Interviewer: An arginine sits midway along the strand that forms this site. What protein does it belong to?

Designer: The target is a copper-binding protein from Alphaproteobacteria. Every structure and outcome here is a computed prediction, with no experimental check.

Interviewer: The target sequence is: MRKLTPLSRRRFGQGLGASLALAGLPCPARAHDGPHEVEVRISGFTFQPDRVTIRTGDTVVWINTDLAPHTATARDGGWETGAIETGEQARLVFETPGDFDYFCAFHPHMTGSVSVRPKQSG

The starting nanobody is: QVQLQESGGGLVQAGGSLRLSCAASGSIGGFISMDWDRQAPGKQRELVATIDSDGNTDYADSVKGRFTISRDNAKNTVYLQMNSLKPEDTAVYYCNAEIRKTPRLSMNYWGQGTQVTVSS

How do they meet?

Designer: Numbering each chain sequentially, that arginine is the target's R91. The binder's CDR3 runs alongside its strand, with R104, S106 and N108 making backbone hydrogen bonds to target V93, R91 and Q89. Binder L105 and M107 pack in between. Elsewhere, binder D35 and D37 form salt bridges with target R10, while binder L47, T50, D58 and A60 gather around target F12.

Interviewer: What happens with T50R, Y59T and N96F?

Designer: The variant ranks worse. In the starting design, T50 rests against target F12, Y59 grazes it, and N96 brushes target R10. The variant has no reliable placement, so its new contacts are unknown. An arginine near the positively charged R10 may be unwelcome, but any of these mutations could be responsible.

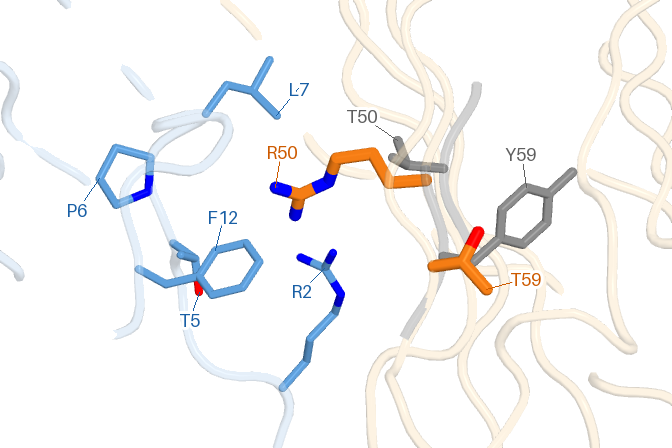
T50R and Y59T near target L7 and F12, with old side chains gray, new ones orange and target residues blue. The close-ups each come from a single predicted structure, whose polar contacts are dashed; the text counts only contacts that most of the models share.

Interviewer: And D58E with S106A?

Designer: They come out behind in the prediction. D58 lies against target F12, and S106 bonds to target R91 through the backbone. Alanine can make that bond too, so its loss is no obvious explanation, and the variant's position is too uncertain to offer another.

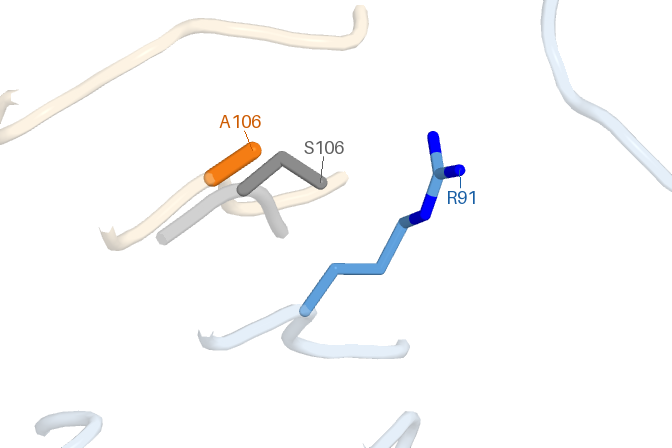
S106A beside target R91.

Interviewer: How about R104L, L105Y and M107I?

Designer: The modelled interaction gets weaker. The original side chains cover the strand and its surroundings: R104 meets target V93 and E95, L105 meets T81 and L92, and M107 meets I84 and A90. No dependable arrangement emerges afterward. A bulky tyrosine or branched isoleucine might fit poorly there, though that is inference.

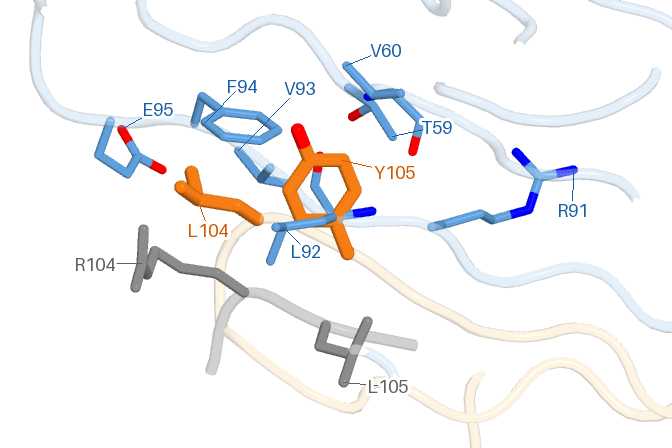
L105Y and R104L near target L92, V93 and E95, with the variant laid onto the earlier pose.

Interviewer: What about D58E, E98Y and S106W?

Designer: That set is expected to reduce affinity sharply. Originally D58 touches target F12, E98 only skims target R91, and S106 pairs with the R91 backbone. The variant finds no convincing fit. Losing an acid and adding large rings beside that arginine could both cost something.

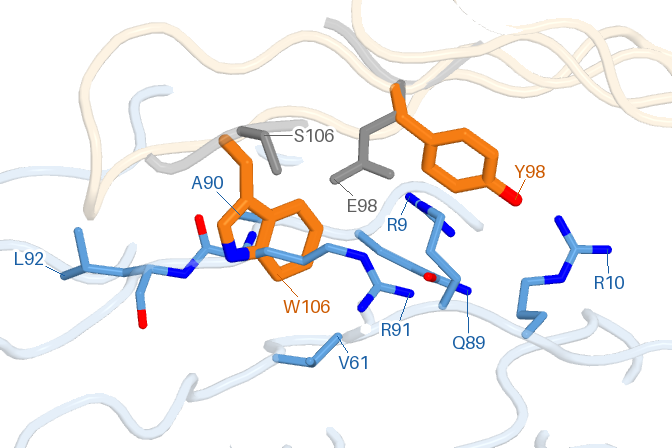
E98Y and S106W near target Q89 and R91, with the variant overlaid on the earlier pose.

Interviewer: And E98Y with R104Y and M107I?

Designer: It ranks far worse. These replace the acid near target R91, the arginine over target V93 and E95, and the methionine against target I84 and A90. Again the new contacts cannot be read. Both large drops so far include E98Y, which casts suspicion on it without isolating it.

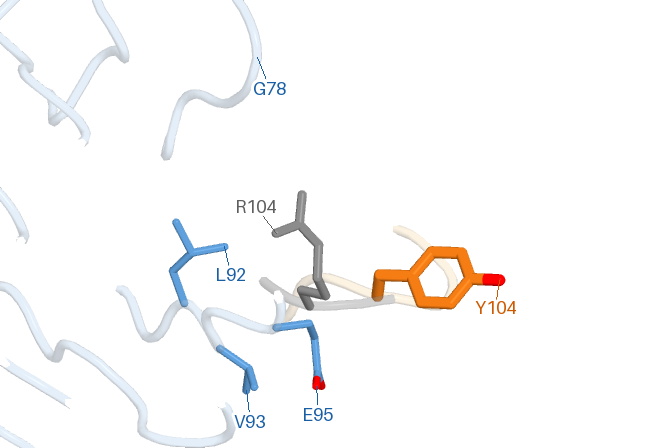
R104Y near target L92, V93 and E95, with the variant placed on the earlier pose.

Interviewer: What do D52S and N108I do?

Designer: The modelled interaction gets much stronger, and this variant becomes the current lead. Position 52, in CDR2, has no lasting target contact either way. N108 hydrogen-bonds to target R91, whereas I108 packs against Q89 and R91 and keeps the backbone bond to Q89. Isoleucine favors strand geometry and can lie along the carbon stems of those side chains, which may help, although D52S could contribute. The binder also shifts: its E98 now forms a salt bridge with target R91, and its D35 and D58 lose steady contact.

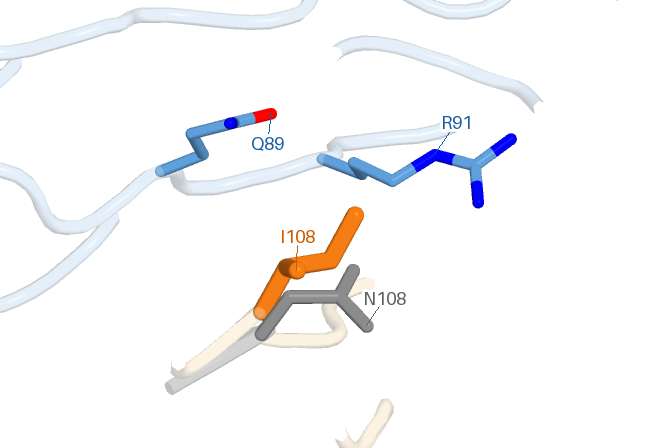
N108I beside target Q89 and R91.

Interviewer: From that lead, what about S33Y, N56G and R104I?

Designer: The variant falls behind in the prediction. Positions 33 and 56 make no steady contact before or after. As the binder moves, I104 keeps the backbone bond to target V93 but packs on L92 instead of V93 and E95. Giving up that coverage may matter, as may the other mutations.

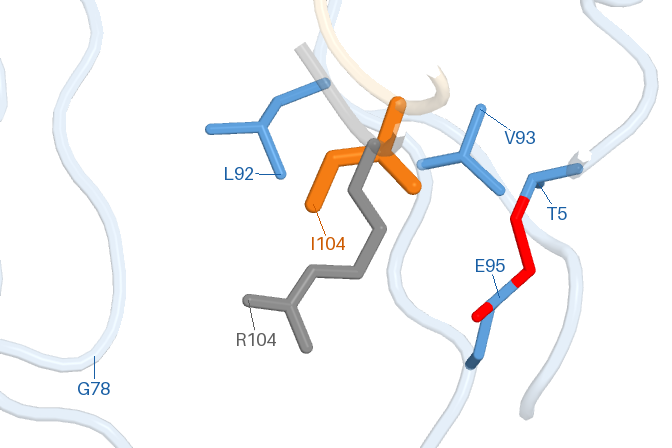
R104I near target L92, V93 and E95.

Interviewer: And D54G with M107F?

Designer: It ranks about the same, so the current lead stays. Position 54 has no regular partner in either form. M107 touches target I84, Q89 and A90; in a shifted pose, F107 keeps I84 and A90 and trades Q89 for T81 and A83. The ring appears to fit this largely nonpolar patch, with no net gain for the pair.

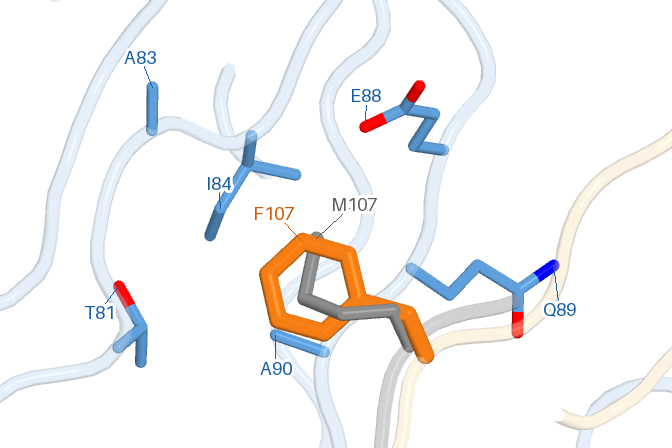
M107F among target T81, A83, I84 and A90.

Interviewer: What follows from N56I, M107H and I108K?

Designer: They are expected to reduce affinity. The pose changes, with position 56 still uninvolved. H107 hydrogen-bonds to target E88 and the T81 backbone and keeps A90, but loses methionine's packing on I84 and Q89. K108 retains its contacts with target Q89 but no longer packs on R91, whose charge it shares. The new polar bonds may not repay the lost packing.

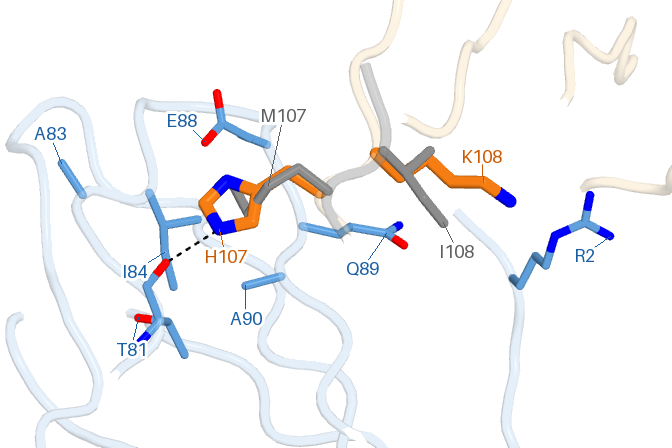
M107H and I108K near target T81, I84, E88 and Q89.

Interviewer: How do D35H, D58Y and E98D fare?

Designer: They come out far behind in the prediction, with no trustworthy pose. In the current lead, D35 and D58 have no stable target partners, while E98 makes the salt bridge to target R91. Aspartate keeps the charge but is shorter, so it may fail to reach.

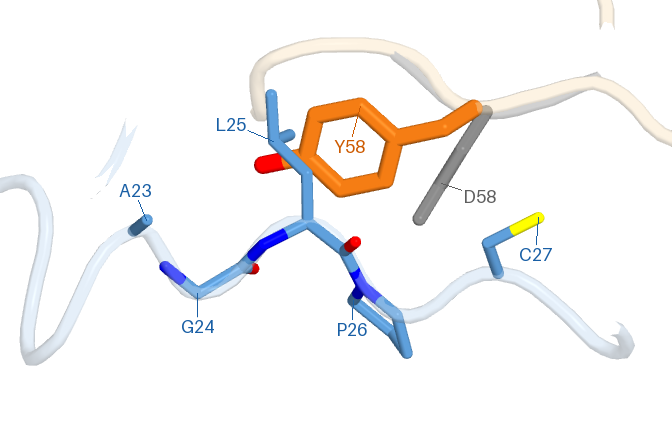
D58Y near target L25, P26 and C27, with the variant superimposed on the earlier pose.

Interviewer: And D58M with E98Q?

Designer: The modelled interaction gets much weaker, and the binder's placement is uncertain. Glutamine keeps the length of E98 but drops the charge that pairs with target R91. This suggests that both reach and charge matter, with the caveat that D58, despite its lack of steady contact, changes here and in the previous variant.

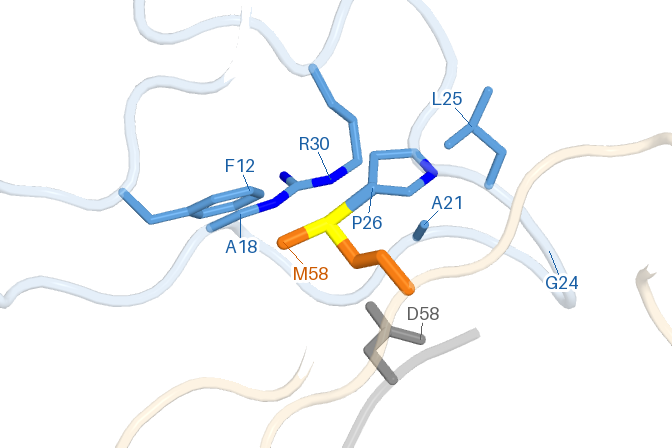
D58M near target F12, L25 and P26.

Interviewer: What about D35E, D58E and Y109Q?

Designer: This one ranks worse. The binder shifts, and the previously unengaged positions reach the target: E35 hydrogen-bonds to S8 and E58 grazes F12. Q109 packs on target E88 as the tyrosine does and adds a hydrogen bond. However, binder M107 loses target Q89. Exposed hydrogen bonds compete with water, so these may be worth little.

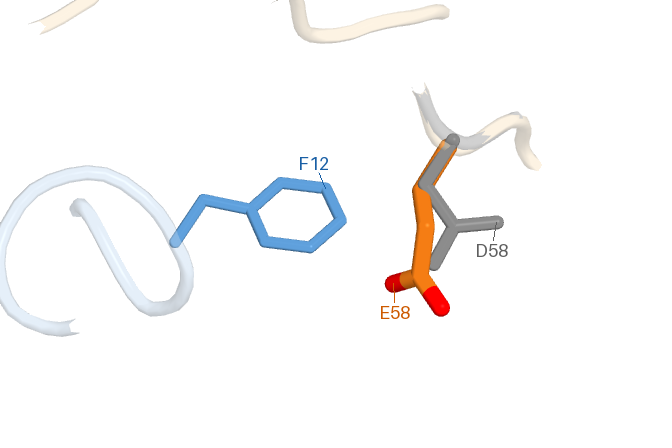
D58E beside target F12, with the old binder laid onto the new pose.

Interviewer: And D35E, S52V and I108E?

Designer: A large reduction in affinity is expected. In the altered pose, E35 gains a salt bridge to target R9, and position 52 remains without a steady partner. E108 keeps its contacts with target Q89 and swaps packing on R91 for a salt bridge. Perhaps isoleucine's nonpolar surface is worth more, particularly with binder E98 already available to pair with that arginine.

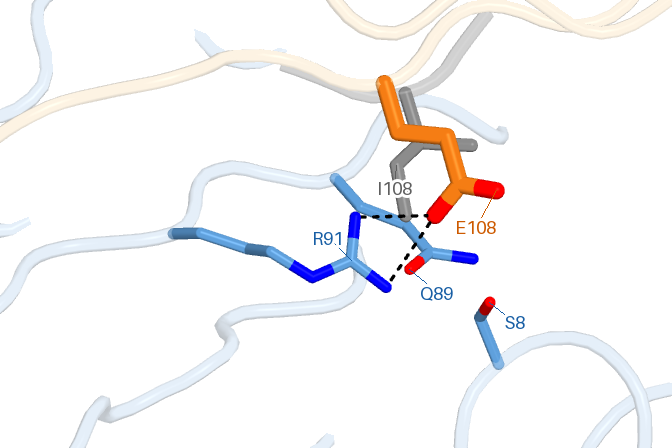
I108E beside target Q89 and R91.

Interviewer: What happens with T57D and S106R?

Designer: The variant ranks much worse and has no settled position. In the current lead, T57 makes no steady contact and S106 bonds to the backbone of target R91. A long, positive side chain there could crowd or repel R91, though T57D cannot be excluded.

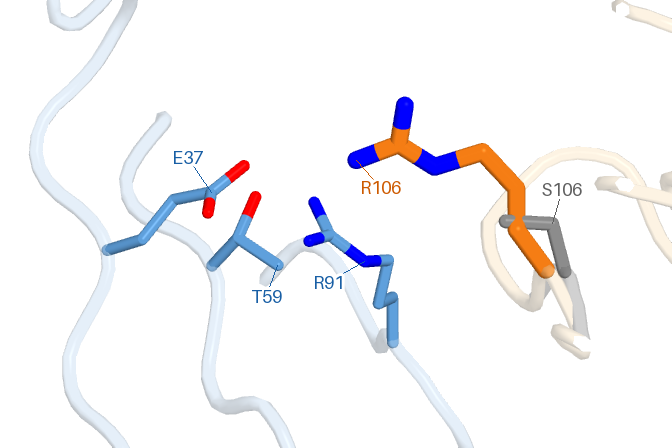
S106R near target E37, T59 and R91.

Interviewer: How about F31L, R104L and M107F?

Designer: They are expected to enhance affinity, and this variant becomes the current lead. The pose shifts, and position 31 in CDR1 has no steady contact before or after. L104 preserves arginine's backbone bond to target V93 and its packing on V93 and E95, so the positive charge seems dispensable. F107 again gives up target Q89 and spreads across T81, A83, I84 and A90. Since M107F appears in a level variant and R104L in a weaker one, the credit belongs to the combination.

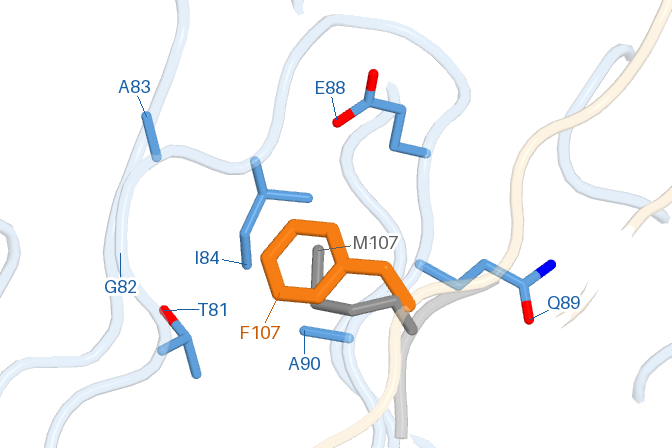
M107F against target T81, A83, I84 and A90.

Interviewer: And Y59H, L104Y and Y109F on that lead?

Designer: They come out far behind in the prediction. The binder moves, yet position 59 still has no steady contact, Y104 keeps leucine's interactions with target V93 and E95, and F109 still rests on target E88. The contacts do not explain the drop.

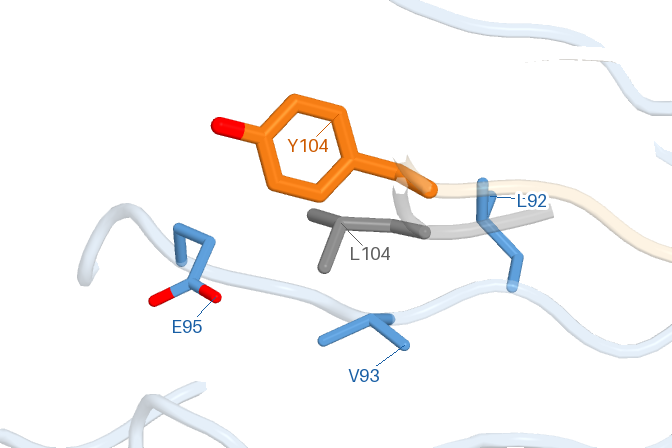
L104Y near target L92, V93 and E95.

Interviewer: Which design is best overall?

Designer: The one carrying F31L, D52S, R104L, M107F and N108I. It ranks far better than the start, with a moderately confident predicted interface. Its sequence is: QVQLQESGGGLVQAGGSLRLSCAASGSIGGLISMDWDRQAPGKQRELVATISSDGNTDYADSVKGRFTISRDNAKNTVYLQMNSLKPEDTAVYYCNAEIRKTPLLSFIYWGQGTQVTVSS

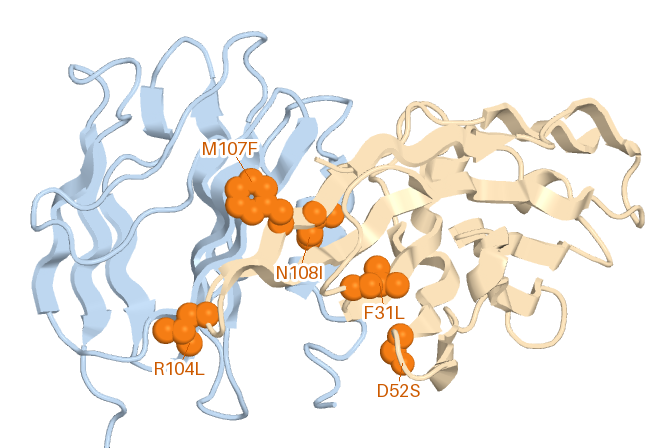
The whole final complex, with the target pale blue, the binder pale orange and side chains that differ from the start as orange spheres.

Interviewer: So what does this target want from a binder?

Designer: The predictions favor a CDR3 paired with the target's strand, through backbone bonds from binder positions 104, 106 and 108 to target V93, R91 and Q89. Around that, they favor mostly nonpolar packing: leucine at 104 over target V93 and E95, leucine at 105 against T81 and L92, phenylalanine or methionine at 107 against I84 and A90, and isoleucine at 108 along R91. Binder E98 supplies the salt bridge to R91, binder Y109 rests on target E88, and binder W110 on target A18.

Although every mutation comes with others, the predictions argue against replacing E98 or the small S106, putting a charge at 108, or putting tyrosine at 104. They also give no reason to trade packing for extra hydrogen bonds or salt bridges, since the variants that do so rank worse.